Engineer: The surface our antibody Fv covers is a glutamate-rich helix, with neighbouring strands and loops, on a PemK/MazF family toxin from a type II toxin-antitoxin system.

The target is: MIFRGAVYEIKALPGARGHEQQGRRCAVIIQSDRFPASTVIVALTSTSAGHAIYRPEIELDGVRTRVLTDQIYTVAPERLGEFKGSLDREELAELDRGLMLKLGLL

The starting Fv is: VH: EVTLKESGPALVKPTQTLTLTCTFSGFSRPFEEQGPGWIRQPPGKALEWLANIKQDRGNKYNPSLKNRLTISKDTSKNQVVLTMTNMDPVDTATYYCARSVHHVFVVWGQGTMVTVSS VL: DIQMTQSPSSLSASVGDRVTITCLASEDISFVVAWYQQKPGKAPKLLIYANRVLQSGVPSRFSGSGSGTDYTLTISSLQPEDFATYYCQQGLDYPSTFGGGTKVEIK

Analyst: Structures and outcomes here are computed, with each effect judged from a predicted interface and nothing measured in a lab. H: and L: mark the binder's heavy and light chains, and target residues have no prefix. Numbering is sequential along each chain.

Engineer: Take H:Glu33Asp/H:Ser100Arg. The glutamate rests against Gly62, and the serine has no steady contact.

Analyst: Predicted binding is essentially unchanged, so the starting design remains the baseline. The shorter aspartate only grazes Gly62 and Val63, and the arginine finds no partner. Gains and losses elsewhere may cancel.

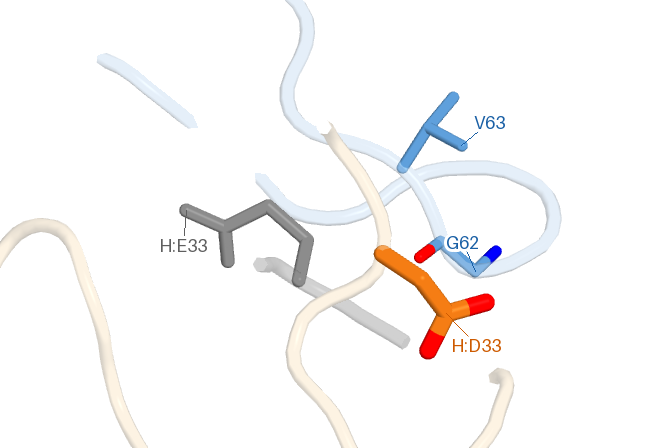
H:Glu33Asp near Gly62 and Val63, with the old binder overlaid on the new pose, the old side chain gray, the new orange and target residues blue. These views use one predicted model apiece and draw its polar contacts as dashes; the text counts only contacts that most of the models share.

Engineer: What about H:Arg29Met/L:Ser30Thr/L:Val53Ala/L:Leu92Ile? In that order, the old residues hydrogen-bond to Asp61's backbone, brush Phe3, contact Phe83, and lie against Asp88 and Arg89.

Analyst: This candidate reduces predicted binding. The light-chain replacements keep their contacts, but methionine loses Asp61, and H:Lys54 loses its salt bridge to Glu59. Those polar losses may be responsible, though no edit is isolated.

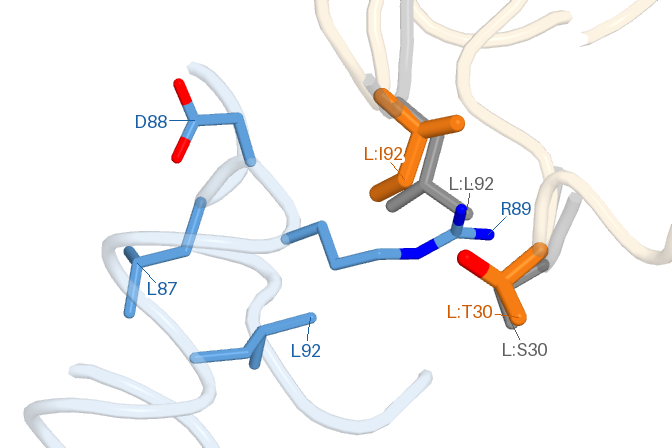
L:Leu92Ile/L:Ser30Thr with target Asp88, Arg89 and Leu92.

Engineer: And L:Asp28Tyr/L:Gly91Lys? The aspartate just reaches Arg89, the glycine Asp88.

Analyst: Predicted binding is reduced. Tyrosine still only grazes Arg89, lysine has no steady partner, and both H:His103 and L:Leu92 lose Asp88. A long side chain replacing glycine may crowd those neighbours.

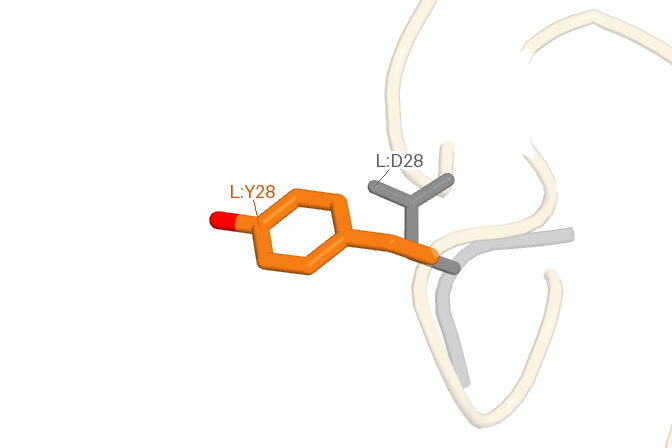
L:Asp28Tyr, with no target residue close enough to draw.

Engineer: How does H:His102Lys/L:Val53Phe fare? The histidine, in CDR-H3, bonds to Lys84's backbone and touches Gly85. The valine sits on Phe83.

Analyst: It improves predicted binding and becomes the baseline. Lysine forms a salt bridge with Glu91, hydrogen-bonds to Glu59 and Ser86, and contacts Asp88, while phenylalanine stays on Phe83. A long, positive side chain among these acids is the likelier cause.

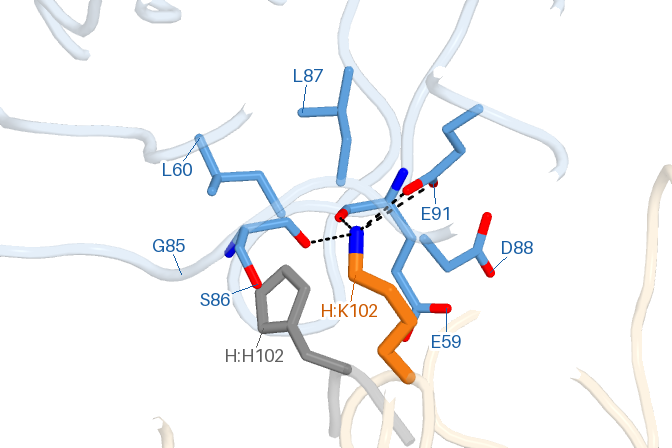
H:His102Lys with Glu59, Ser86, Asp88 and Glu91.

Engineer: From there, what does L:Ser30Ile/L:Phe53Val do? The serine skims Phe3, and the phenylalanine meets Phe83.

Analyst: It leaves predicted binding about the same, so the baseline stands. Isoleucine brushes Phe3 and target Leu92, and valine keeps Phe83, although L:Tyr49 loses it. Since restoring valine costs little here, H:Lys102 probably supplies the earlier gain.

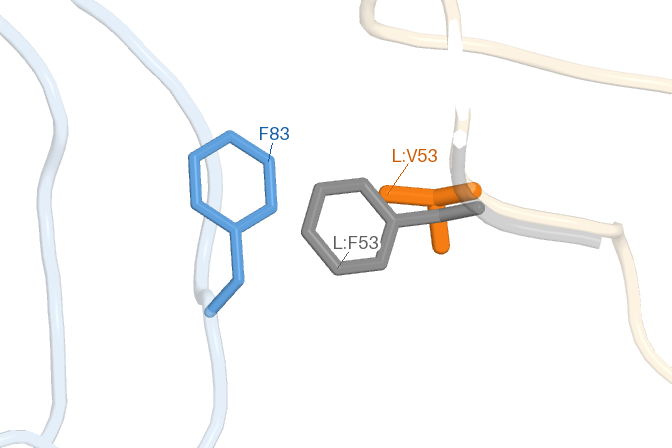
L:Phe53Val beside Phe83.

Engineer: Consider L:Leu92Asn/L:Asp93Arg in CDR-L3. The leucine lies against Asp88 and Arg89, bonding backbone to backbone with the latter. The aspartate salt-bridges Arg89.

Analyst: Predicted binding is sharply reduced, and the binder cannot be placed reliably enough to read contacts. Putting a positive charge opposite Arg89 plausibly turns attraction into repulsion, and losing leucine's packing may add to that.

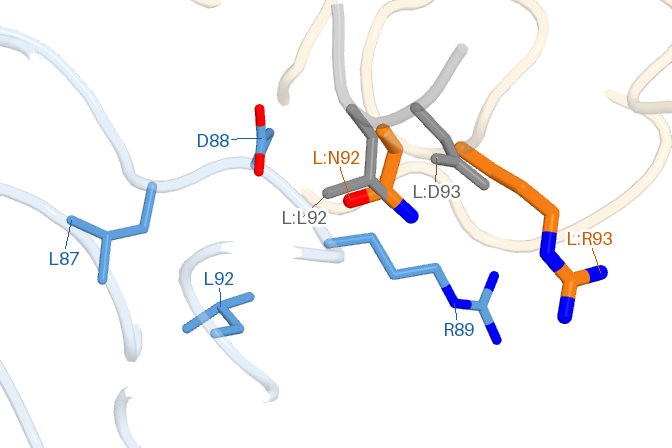
L:Leu92Asn/L:Asp93Arg with Asp88 and Arg89.

Engineer: What of L:Tyr49Leu/L:Leu92Phe? The framework tyrosine touches Phe83, and the leucine covers Asp88 and Arg89.

Analyst: There is no clear change in predicted binding, and neither edit is kept. L:Leu49 retains Phe83, and phenylalanine extends to target Leu92. However, H:Arg57 loses its bonds to Glu57 and Glu94, and H:Lys60 its bridge to Glu90, perhaps offsetting the added packing.

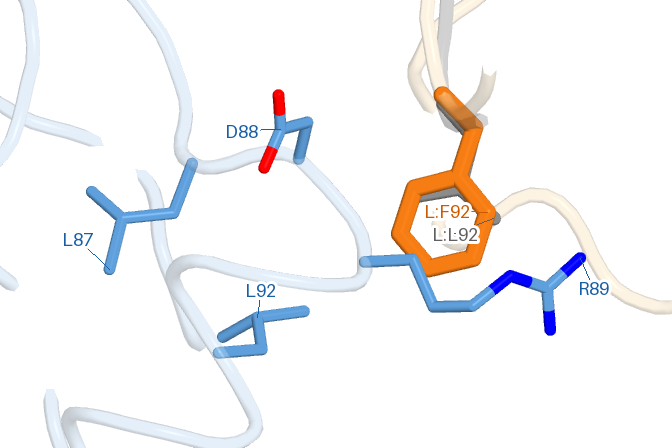
L:Leu92Phe with target Asp88, Arg89 and Leu92.

Engineer: And H:Lys54Gly/H:Val101Ile? The lysine pairs with Glu59, while the valine grazes Glu59, Asp61 and Gly62.

Analyst: Predicted binding holds roughly level, and the baseline stays. Isoleucine settles against Asp61 as glycine gives up the salt bridge. That bridge may be dispensable, or the new packing may compensate.

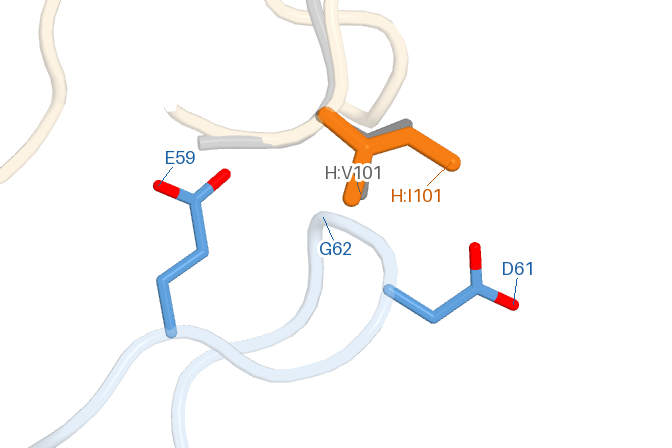
H:Val101Ile near Glu59, Asp61 and Gly62.

Engineer: How about H:Lys54Arg/H:Arg57His/H:Lys60His/L:Gly91Tyr? In CDR-H2, H:Lys54 pairs with Glu59, H:Arg57 with Glu90 and Glu94, and H:Lys60 with Glu90. The glycine brushes Asp88.

Analyst: The reduction in predicted binding is large. None of the heavy-chain replacements holds a contact, and tyrosine barely reaches Ser86. Histidine is shorter and mostly neutral, so it probably cannot replace positive residues facing the acidic helix.

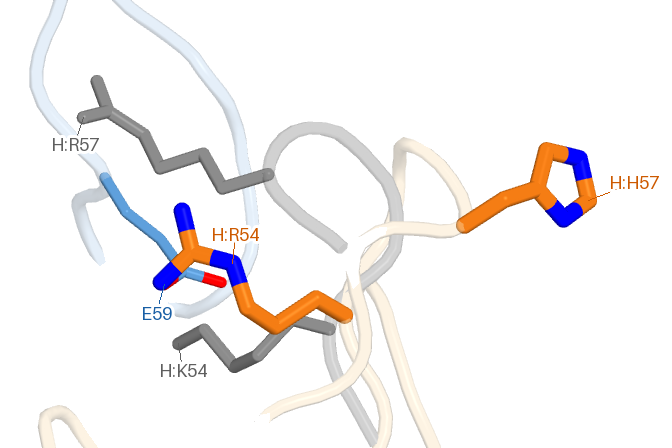
H:Arg57His/H:Lys54Arg with Glu59, the old binder overlaid on the new pose.

Engineer: What happens with L:Ser30Asn/L:Leu92Phe? The serine lightly touches Phe3, and the leucine rests on Asp88 and Arg89.

Analyst: Predicted binding is improved, and both edits carry forward. Asparagine hydrogen-bonds to Arg4's backbone, while phenylalanine keeps the Arg89 backbone bond and adds target Leu92. The same phenylalanine brings no gain alongside L:Tyr49Leu, so asparagine may matter more, but neither appears alone.

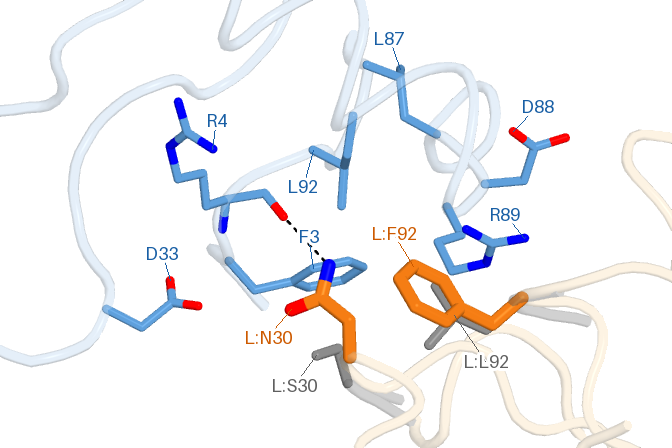
L:Leu92Phe/L:Ser30Asn with target Phe3, Arg4, Arg89 and Leu92.

Engineer: And L:Phe31Leu/L:Asp93Tyr? The phenylalanine lies on Phe3, and the aspartate pairs with Arg89.

Analyst: This candidate greatly reduces predicted binding. Both replacements still touch those partners, but the Arg89 salt bridge disappears, as does H:His103's hydrogen bond to Asp88. Contact with Arg89 seems insufficient without the negative charge.

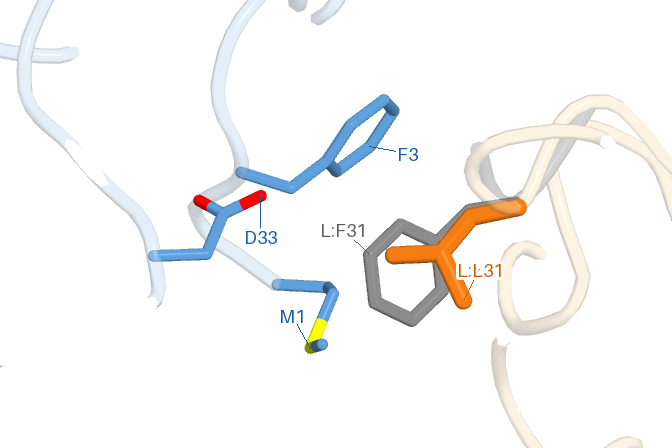
L:Phe31Leu with Met1, Phe3 and Asp33.

Engineer: Take H:Gln34Val/H:Lys54Gly/H:His103Lys/L:Phe31Tyr. The old residues contact Gly62, Glu59, Asp88 and Phe3, respectively.

Analyst: Predicted binding is effectively unchanged, so nothing is adopted. H:Lys103 salt-bridges Asp88, and tyrosine adds Met1 and a hydrogen bond to Asp33. Valine and glycine lose their contacts, which may cancel those gains.

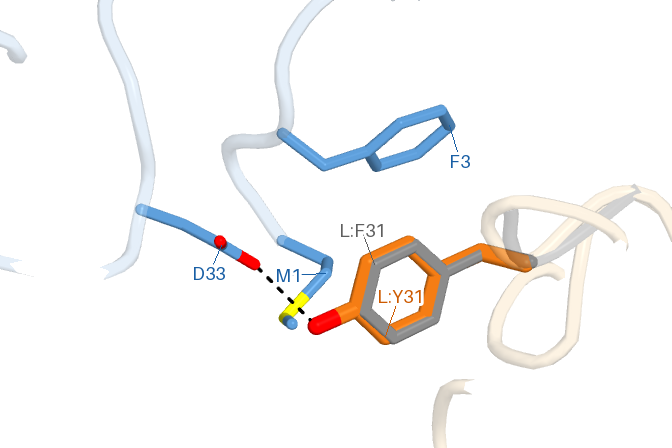
L:Phe31Tyr with Met1, Phe3 and Asp33.

Engineer: What about H:Arg57Lys/L:Val32Tyr/L:Tyr49Phe/L:Gly91Leu? The arginine now bridges Glu90 and Glu91, the valine skims Ser86 and Leu87, the tyrosine meets Phe83, and the glycine grazes Asp88.

Analyst: Predicted binding is strongly reduced, with no dependable pose to explain why. Bulk at L:32 and L:91 could obstruct the approach, or lysine may fail to span two acids as arginine's broad tip does.

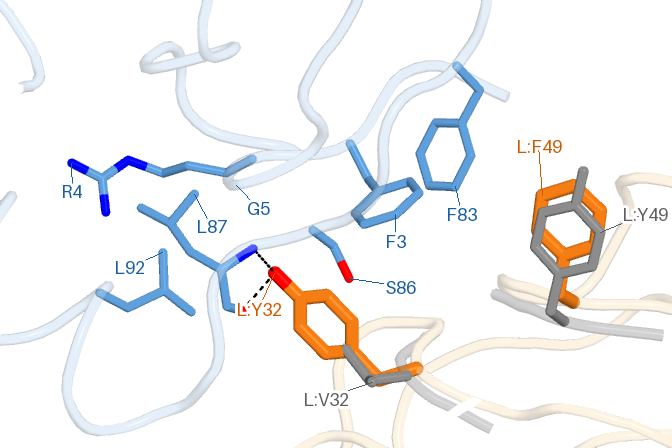
L:Val32Tyr/L:Tyr49Phe with Phe3, Phe83, Ser86 and Leu87.

Engineer: And H:Glu33Leu/H:Gly35Ile/H:His103Lys/L:Phe31His? The glutamate brushes Gly62 and Val63, the glycine has no steady contact, the histidine hydrogen-bonds to Asp88, and the phenylalanine touches Phe3.

Analyst: Together they improve predicted binding, giving a new baseline. Leucine stays peripheral, isoleucine packs against Gly62, lysine salt-bridges Asp88, and L:His31 covers Met1 and Phe3. H:Gln55 also bonds to Gly62's backbone, though H:Lys54 loses Glu59. Closer packing and charge pairing may share the credit.

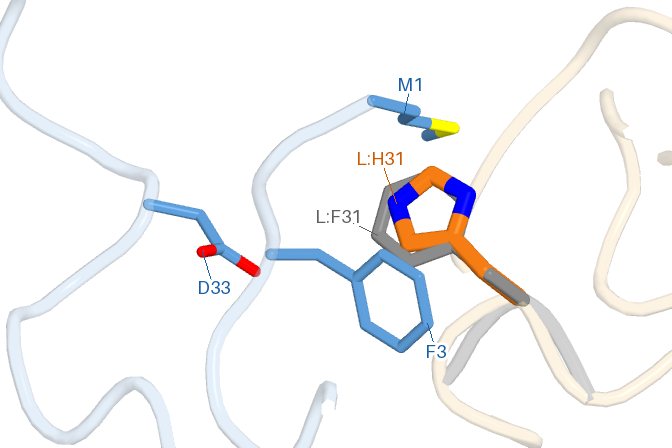
L:Phe31His with Met1, Phe3 and Asp33.

Engineer: How does H:Arg29Lys/H:Lys102Ser/L:Glu27Leu/L:Phe92Leu compare? The arginine bonds to Asp61's backbone, the lysine bridges Glu91, the glutamate bridges Arg89, and the phenylalanine covers target Asp88, Arg89 and Leu92.

Analyst: Predicted binding is reduced. H:Lys29 gains a salt bridge to Asp61, and serine bonds to Ser86's backbone. But the edited positions give up their bridges to Glu91 and Arg89 and the packing on target Leu92, which probably outweighs that.

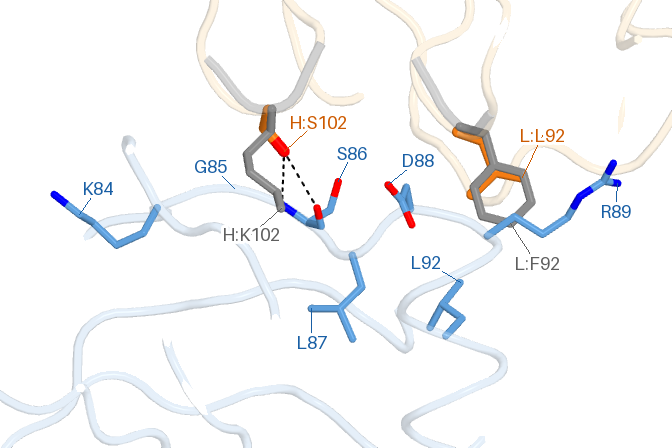
L:Phe92Leu/H:Lys102Ser with target Ser86, Asp88, Arg89 and Leu92.

Engineer: Consider H:Arg57Asn/L:Asn30Tyr/L:Phe53Met/L:Asp93Gly. The arginine pairs with Glu90 and Glu94, the asparagine bonds to Arg4, the phenylalanine spans Met1 and Phe83, and the aspartate pairs with Arg89.

Analyst: Here predicted binding is reduced by a wide margin. Those salt bridges and the Arg4 bond vanish, and methionine keeps only Phe83. Losing charge pairs to the helix from both chains is the likeliest cause.

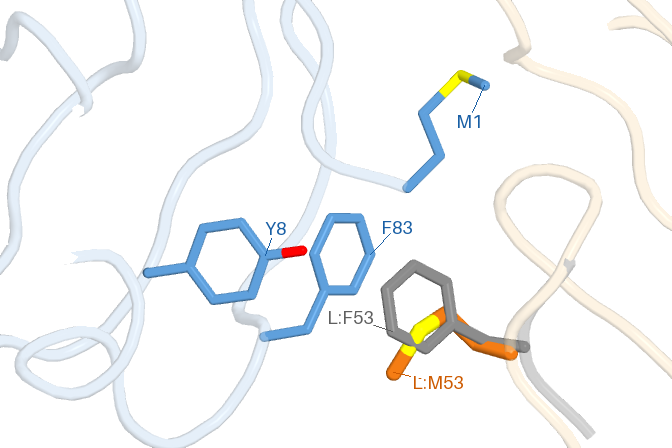
L:Phe53Met with Met1, Tyr8 and Phe83.

Engineer: What does L:Asn30Gln/L:Phe53Trp do? The asparagine holds Arg4's backbone, and the phenylalanine touches Met1 and Phe83.

Analyst: It reduces predicted binding. Glutamine leaves Arg4 for target Leu92, and tryptophan trades Met1 for Tyr8 while keeping Phe83. The longer amide may miss the hydrogen-bond geometry, though the larger ring could also contribute.

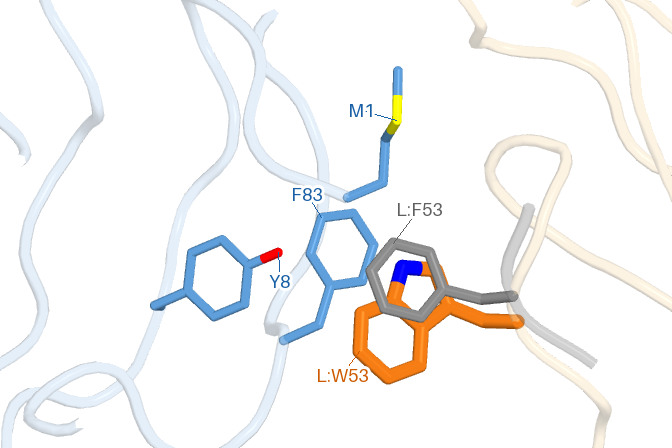
L:Phe53Trp with Met1, Tyr8 and Phe83.

Engineer: And H:Lys60Arg/H:Val101Ile? The lysine now has no steady partner, and the valine just reaches Lys84.

Analyst: Predicted binding is about unchanged, and the baseline stays. Arginine bridges Glu90, while isoleucine still only grazes Lys84. Since H:Arg57 already engages Glu90 in the baseline, another partner may add little.

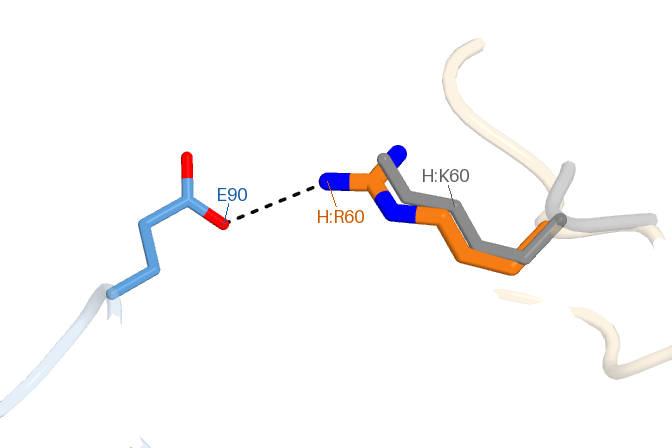
H:Lys60Arg beside Glu90.

Engineer: Which design is best overall?

Analyst: The one carrying H:Glu33Leu/H:Gly35Ile/H:His102Lys/H:His103Lys and L:Ser30Asn/L:Phe31His/L:Val53Phe/L:Leu92Phe. Its predicted binding is greatly improved over the start, and its interface is modelled with confidence.

Its sequence is: VH: EVTLKESGPALVKPTQTLTLTCTFSGFSRPFELQIPGWIRQPPGKALEWLANIKQDRGNKYNPSLKNRLTISKDTSKNQVVLTMTNMDPVDTATYYCARSVKKVFVVWGQGTMVTVSS VL: DIQMTQSPSSLSASVGDRVTITCLASEDINHVVAWYQQKPGKAPKLLIYANRFLQSGVPSRFSGSGSGTDYTLTISSLQPEDFATYYCQQGFDYPSTFGGGTKVEIK

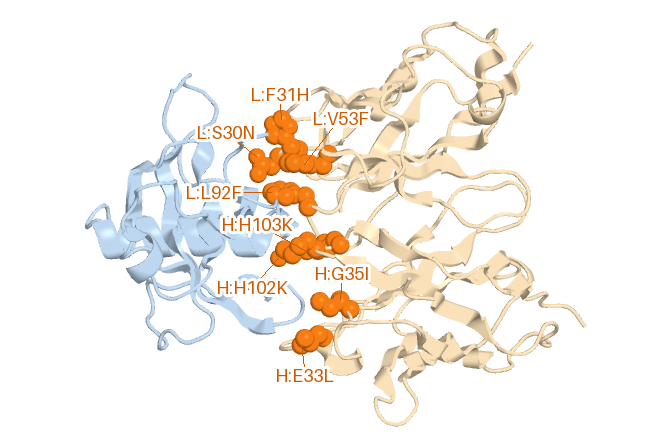
The whole final complex, with the target pale blue, the binder pale orange and side chains that differ from the start as orange spheres.

Engineer: So what does this target want from a binder?

Analyst: The predictions favor matched charges around the helix, though grouped edits make each assignment an inference. Keep the negative L:Asp93 against Arg89 and the positive H:Arg57 against Glu90 and Glu94, since every large reduction involves replacing at least one of them. Lysines at H:102 and H:103 suit Glu91 and Asp88, with better evidence for H:102.

Around those, they favor a short amide at L:30 for Arg4's backbone, phenylalanine at L:92 reaching target Leu92, and hydrophobic packing from H:35 onto Gly62. L:31 and L:53 cover Met1, Phe3 and Phe83 and appear to accept more than one side chain.

They argue against enlarging L:Gly91, as every candidate doing so has reduced predicted binding. Nor is every salt bridge worth pursuing: candidates that remove H:Lys54 or add a bridge from H:60 leave predicted binding about where it is.